# Designing a small helical binder for a bacterial toxin

A binder for this bacterial toxin must cover oily side chains that lie among acidic ones, on a surface built from helices and a strand. Burying the oily groups is favorable, but stripping water from the charged ones is costly unless they find new partners. All structures and outcomes here come from a structural model and are plausible but untested predictions.

Target: MADYKFTEKAERDLEDIIDYTFQQWGATQTHTYLDGLEARGQLLADNPDLGTKRENLSEELLSFPYESHILYYMRQPHGITIVRVLHQSMDPVKHL

Starting binder: MSIDFISVMERLRDMLEENRAEFPDDSPDGKKVKEIVDKIDEALDKLLKLFGSDSTKKKKKKKKR

The starting binder, 65 residues long, has no reliably predicted position on the target. Each step edits the template, meaning the best design so far, and is compared with it. Edited residues always belong to the binder.

Step 1. Tyrosine goes in place of Arg11, in the first helix, whose contacts are unknown. Per the model, this probably boosts affinity, and the variant becomes the template. Tyr11 lies against the target's Glu15, Ile18 and Asp19 and hydrogen-bonds to Asp19. Tyrosine likely suits this mixed patch by offering a ring to cover carbon and a hydroxyl to meet the acid.

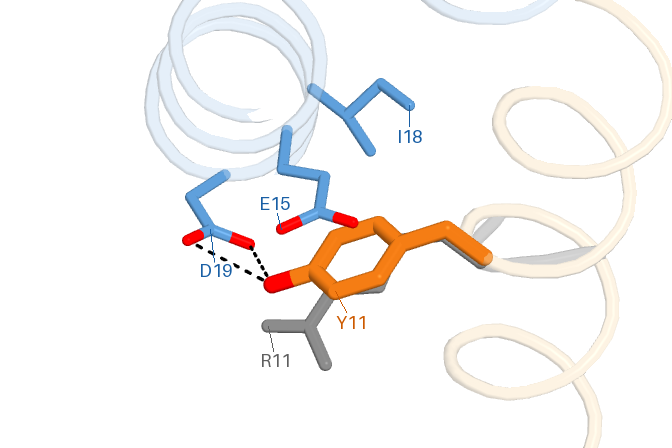
Tyrosine in place of Arg11 beside target Glu15, Ile18 and Asp19, with the old side chain gray, the new one orange and target residues blue. Each close-up shows one of several predicted models, with close polar atoms joined by dashes; some don't hold up in repeat predictions, and the text doesn't count them.

Step 2. Tryptophan goes in place of Met1, which touches target Glu38, and glycine in place of Ile36, which meets target Ala27, Thr28 and His31 from the second helix. The pair seems to hurt predicted binding and is dropped. No dependable pose remains. Glycine removes a packing side chain and loosens helices, though the tryptophan may also contribute.

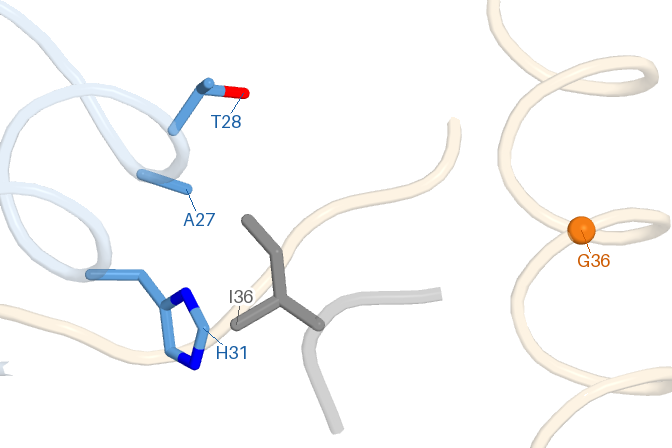
Glycine in place of Ile36, overlaid on the template's pose, with target Ala27, Thr28 and His31.

Step 3. We try alanine in place of that same Ile36 and arginine in place of Lys39, which touches target His31. These make for a far worse predicted binder, so the template stays. The model cannot place the variant reliably. Alanine favors helices but may be too short to cover this patch; the arginine's share is unknown.

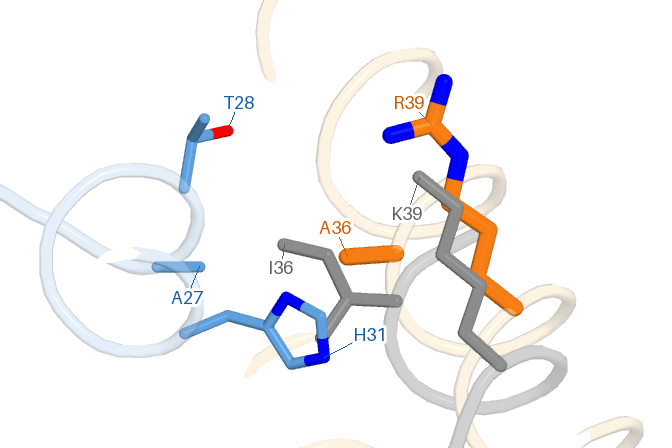
Alanine in place of Ile36 and arginine in place of Lys39, overlaid on the template's pose, with target Ala27, Thr28 and His31.

Step 4. Glutamine goes in place of Asp4, which touches target Lys5 and Phe6 and hydrogen-bonds to the Phe6 backbone. Methionine goes in place of Phe5, which meets target Tyr4, Phe6, Leu34 and Glu38. Computed binding is indistinguishable from that of the template, which stays. Gln4 touches target Phe6 and Glu11 without the hydrogen bond, and Met5 keeps all the ring's partners except Tyr4. Flexible, oily methionine may be a fair substitute.

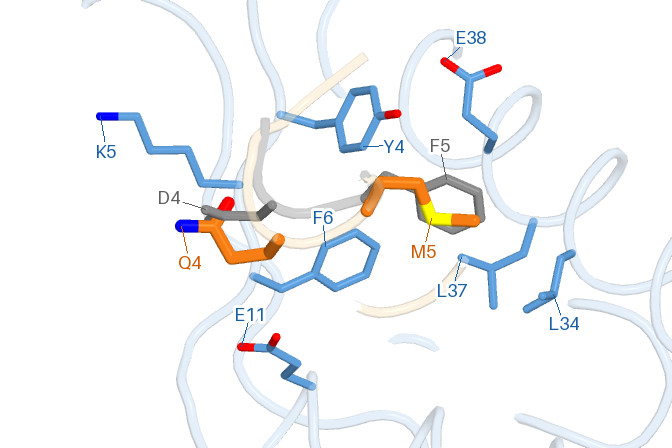
Glutamine in place of Asp4 and methionine in place of Phe5, with target Tyr4, Phe6, Glu11 and Leu34.

Step 5. Asparagine goes in place of Tyr11, partner of target Glu15, Ile18 and Asp19, and arginine in place of Lys39, beside target His31. In this model, the binder appears much worse at binding, and both edits are discarded. Its placement becomes uncertain. Asparagine can hydrogen-bond but lacks tyrosine's reach and surface, although the arginine again confounds the reading.

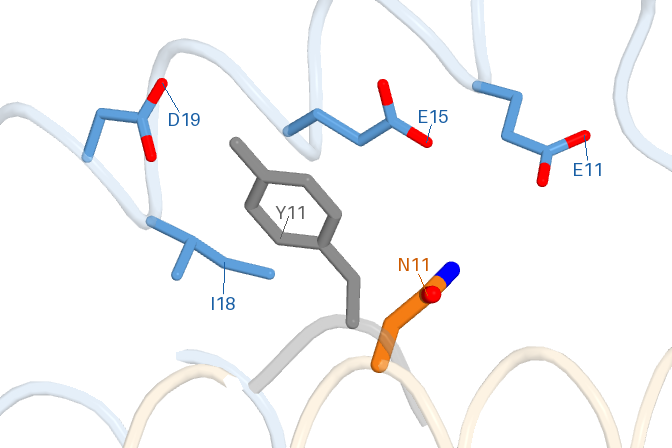
Asparagine in place of Tyr11, overlaid on the template's pose, with target Glu15, Ile18 and Asp19.

Step 6. Tyrosine goes in place of Leu16, which rests on target Phe22 and Ala27. Per the model, affinity probably falls sharply, so leucine stays. This edit alone leaves no trustworthy pose, suggesting that the spot cannot accommodate a longer ring with a polar tip.

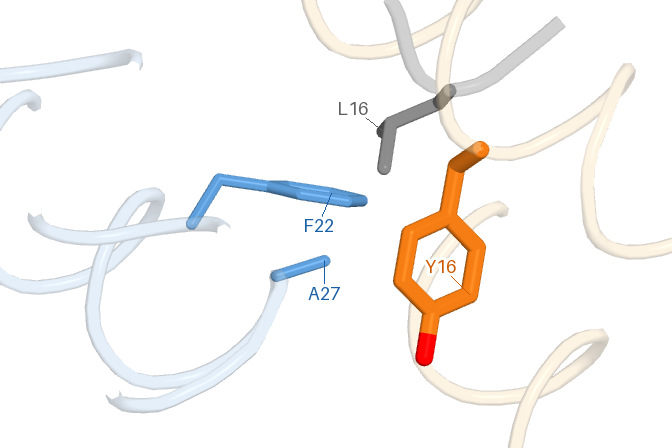
Tyrosine in place of Leu16, with target Phe22 and Ala27.

Step 7. We put arginine in place of Asp4, by target Lys5 and Phe6, and serine in place of Asn19, which touches target Phe22. This seems to hurt predicted binding badly and is rejected. The complex is no longer well defined. Arginine could repel target Lys5, and serine may fall short of Phe22.

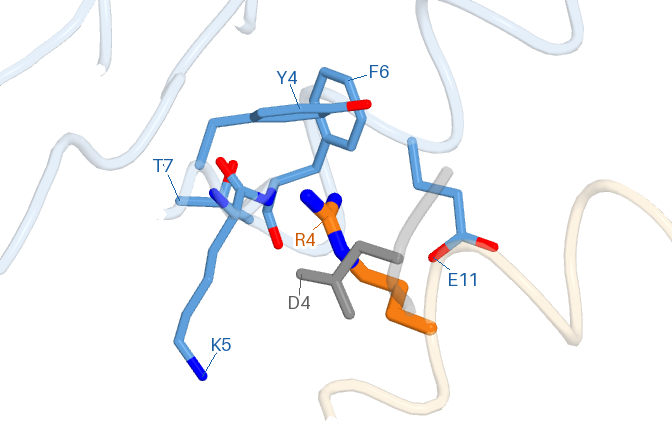
Arginine in place of Asp4, overlaid on the template's pose, with target Lys5, Phe6 and Glu11.

Step 8. Lysine goes in place of Met1, by target Glu38, and isoleucine in place of both Val8, which touches target Leu14 and Leu34, and Val37, which has no lasting target contact. Together they make for a better predicted binder and a new template. Lys1 forms backbone hydrogen bonds with target Ala2 and Gln42. Ile8 adds target Glu11, Ile37 still has no steady partner, and binder Phe5 loses target Tyr4. An anchored terminus and fuller packing may both help.

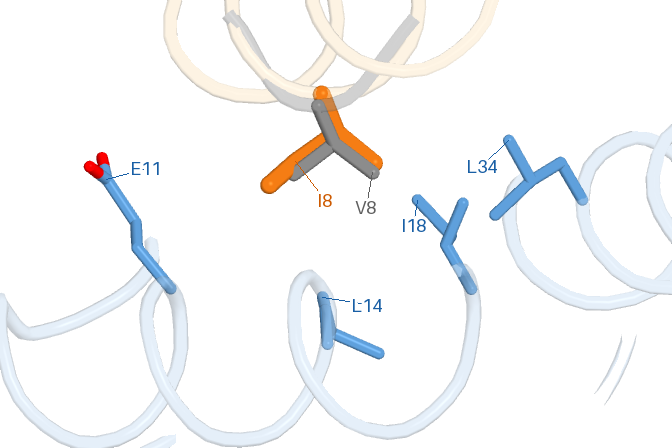
Isoleucine in place of Val8, with target Glu11, Leu14, Ile18 and Leu34.

Step 9. Isoleucine goes in place of Asp4, which bonds to the target's Phe6 backbone but sits near the like-charged Glu11. Valine goes in place of Ile40, which touches target His31. Computed binding is far inferior to the template's, and neither edit is kept. No reliable pose emerges. Losing the hydrogen bond or shortening residue 40 may outweigh any relief of repulsion.

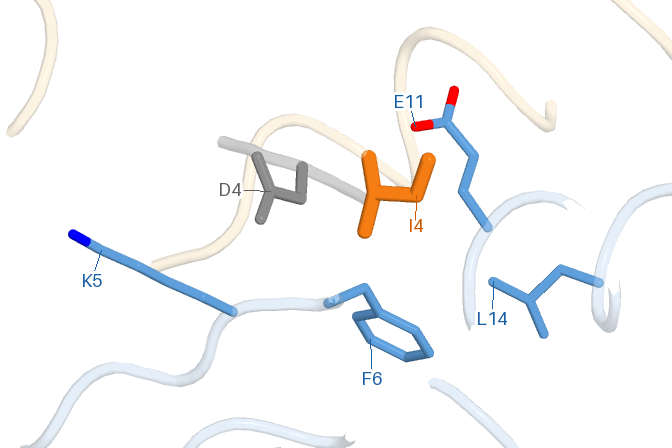
Isoleucine in place of Asp4, with target Lys5, Phe6 and Glu11.

Step 10. Leucine goes in place of Phe5, which meets target Phe6, Leu34, Leu37 and Glu38, and in place of Met15, which meets target Ile18, Asp19 and Phe22. The modelled binder appears worse at binding, so the template stands. Leu5 keeps only Glu38, Leu15 only Phe22, and the binder's first two residues lose their hydrogen bonds to the target. Leucine may be too short for the oily patch at position 5.

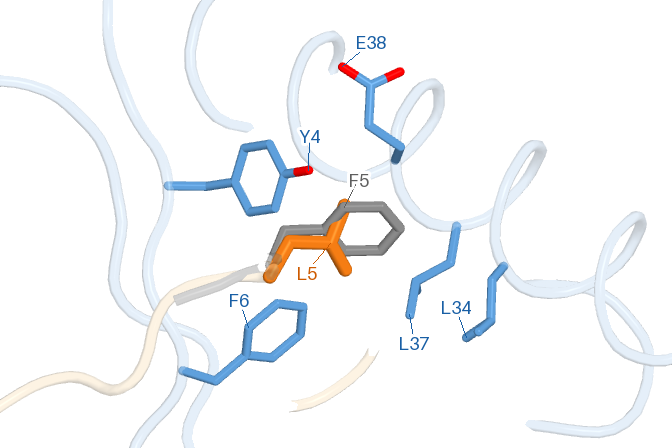
Leucine in place of Phe5, with target Phe6, Leu34, Leu37 and Glu38.

Step 11. Phenylalanine goes in place of Leu12, which touches target Thr30, His31 and Leu34, and leucine in place of Arg20, which has no lasting target contact. Per the model, affinity probably rises, and both edits enter the template. Phe12 adds target Ile18 and Ala27, plausibly filling space between two target helices, while Leu20 gains no partner. Binder residues 1 and 2 lose their hydrogen bonds to the target, and Ile3 gains a backbone bond to target Phe6.

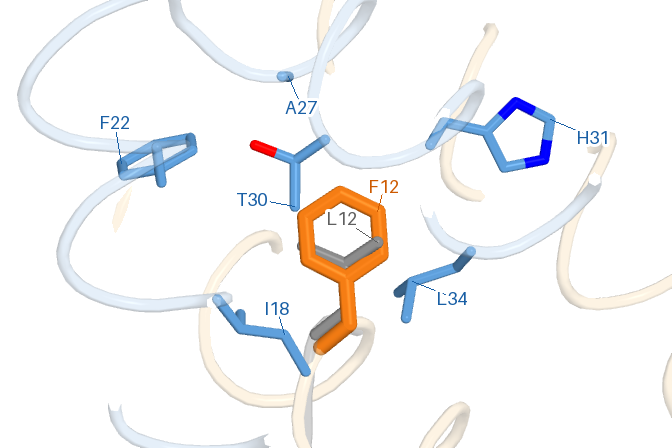
Phenylalanine in place of Leu12, with target Ile18, Ala27, Thr30, His31 and Leu34.

Step 12. Leucine goes in place of Ile3, which touches target Phe6 and Glu11, and threonine in place of Asp4, now only grazing target Lys5 and Phe6. The pair seems to hurt predicted binding and is dropped. Leu3 keeps its contacts and adds target Glu8, while Thr4 just brushes Phe6. These small shifts do not explain the decline.

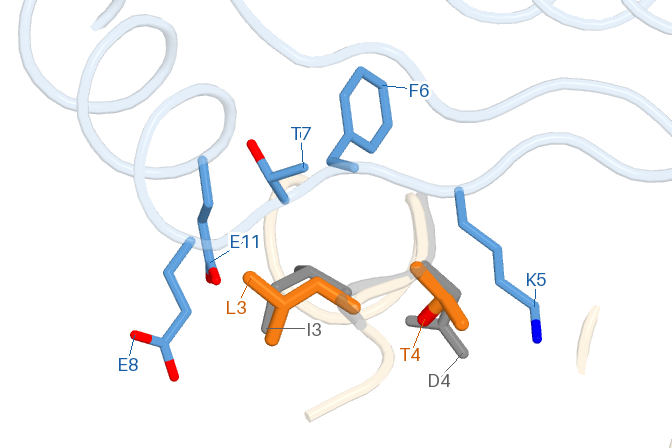
Leucine in place of Ile3 and threonine in place of Asp4, with target Lys5, Phe6, Glu8 and Glu11.

Step 13. Proline goes in place of Ile36, on target Ala27, Thr28 and His31. This makes for a worse predicted binder and is not kept. Pro36 reaches only Ala27, and binder Met15 loses target Asp19. Proline covers less surface and, lacking a backbone NH, probably disturbs the helix.

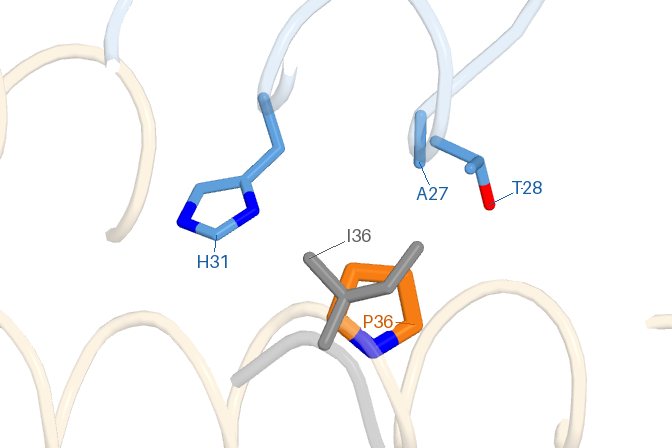
Proline in place of Ile36, with target Ala27, Thr28 and His31.

Step 14. We put leucine in place of Met15, on target Ile18, Asp19 and Phe22, and tryptophan in place of Ile36, on target Ala27, Thr28 and His31. Computed binding is superior, and this becomes the template. Trp36 keeps all three partners and hydrogen-bonds to His31, while Leu15 keeps only Phe22. Binder Asp4 gains a salt bridge to target Lys5, though binder residues 12, 16 and 39 each lose a contact. The broad indole with its NH donor may help, but is not tested alone.

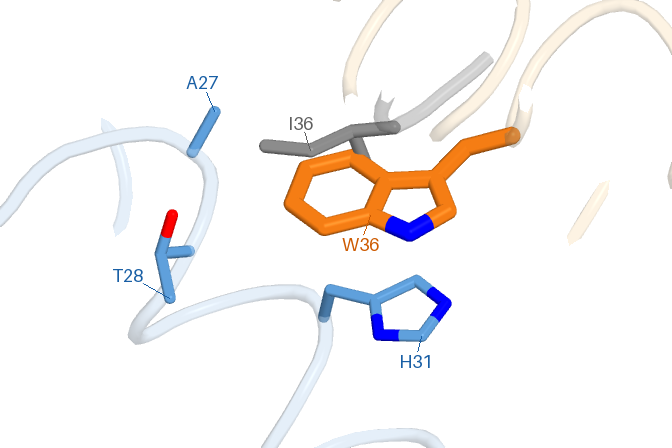
Tryptophan in place of Ile36, with target Ala27, Thr28 and His31.

Step 15. Tyrosine goes in place of Phe5, serine in place of Tyr11, and leucine in place of Phe12. The old rings cover, respectively, the target's Phe6 and Leu37, its Ile18 and Asp19, and its His31 and Leu34, among others. The modelled binder appears far worse at binding and is discarded. It has no dependable pose. Earlier templates had one with Leu12, so suspicion falls more on removing the Tyr11 ring or burying a hydroxyl at position 5.

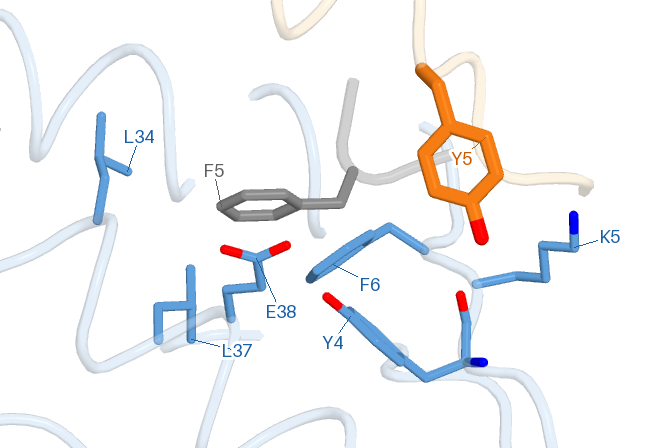
Tyrosine in place of Phe5, overlaid on the template's pose, with target Phe6, Leu34, Leu37 and Glu38.

Step 16. Tyrosine goes in place of Leu50, in the second helix, and glutamine in place of the terminal Arg65; neither old residue steadily touches the target. Per the model, affinity probably drops, so the template stays. The new residues also lack steady partners. Contacts between binder residues 2 to 4 and the target's strand rearrange, but reveal no clear cause.

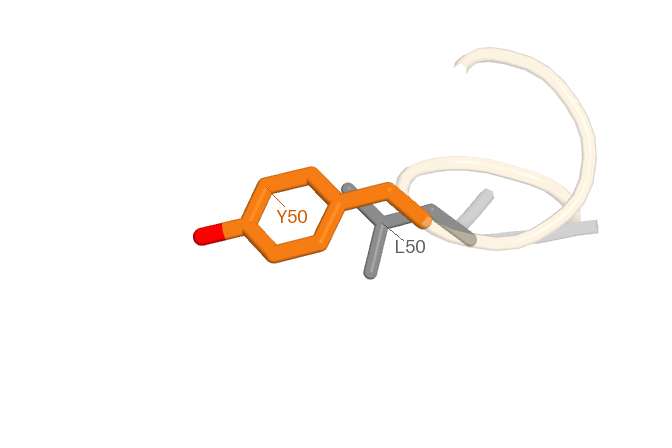
Tyrosine in place of Leu50, with no target residue near enough to draw.

Step 17. Glutamate goes in place of Lys32, which grazes target Thr28, and leucine in place of Lys39, now without a steady target contact. This seems to hurt predicted binding greatly and is rejected. Neither new residue engages the target, and binder Asp4 loses its salt bridge. Removing two positive charges near an acidic surface might matter, but the contacts hardly explain so large a fall.

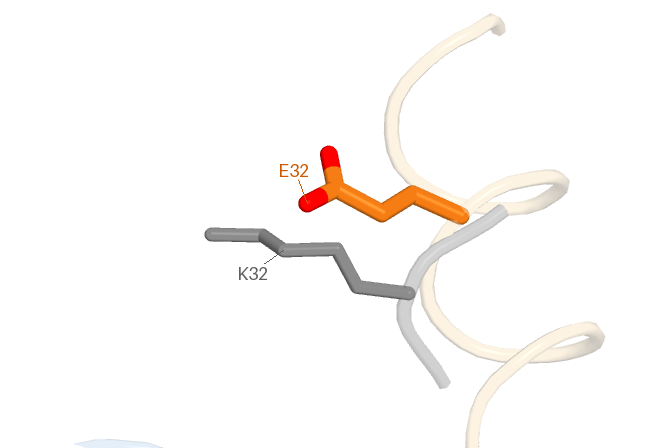
Glutamate in place of Lys32, with the old binder overlaid on the new pose and no target residue near enough to draw.

Step 18. Glutamate again goes in place of Lys32, by target Thr28, and lysine in place of Ala43, which has no lasting target contact. These make for a better predicted binder and are kept. Glu32 has no steady partner, but Lys43 forms a salt bridge with target Glu38. Binder Lys1 pairs with target Asp3 and forms backbone bonds with Ala2 and Tyr4, while binder Ile3 releases target Phe6. The new charge pairs plausibly help. Since Glu32 appears here too, it is unlikely to explain the previous fall by itself.

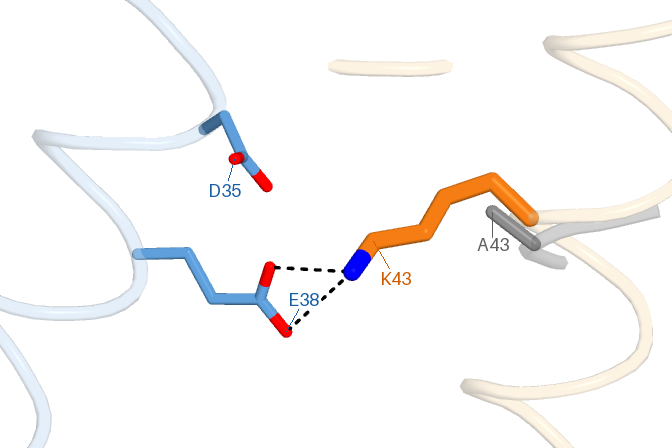
Lysine in place of Ala43, with the old binder overlaid on the new pose, beside target Asp35 and Glu38.

The design from step 18 is the best overall, with a confidently modelled interface and far better predicted binding than the start. It carries the edits of steps 1, 8, 11, 14 and 18.

Final binder: KSIDFISIMEYFRDLLEENLAEFPDDSPDGKEVKEWIDKIDEKLDKLLKLFGSDSTKKKKKKKKR

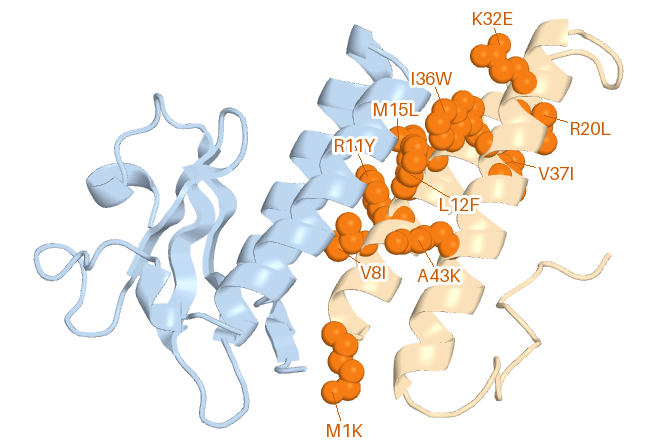
The whole final complex, with the target pale blue, the binder pale orange and side chains that differ from the start as orange spheres.

The predictions favor an oily, ring-rich face on the binder's first helix. Phe5 covers target Tyr4, Phe6 and Leu34, Ile8 meets target Leu14, and Phe12 spans target Ile18, Phe22, His31 and Leu34. Binder Leu15, Leu16 and Asn19 gather around target Phe22. Where the surface is partly polar, large rings with a hydrogen-bonding group are favored: Tyr11 at target Asp19, and Trp36 over target Ala27, Thr28 and His31.

At the edges, the model favors binder Lys1 and Lys43 opposite target Asp3 and Glu38, and a polar residue such as Asp4 beside the target's strand. It argues against tyrosine at binder position 16 and proline at 36. Less certainly, because other edits came with them, it disfavors small side chains at 11 and 36, leucine or tyrosine at 5, arginine, isoleucine or threonine at 4, and replacing Lys39.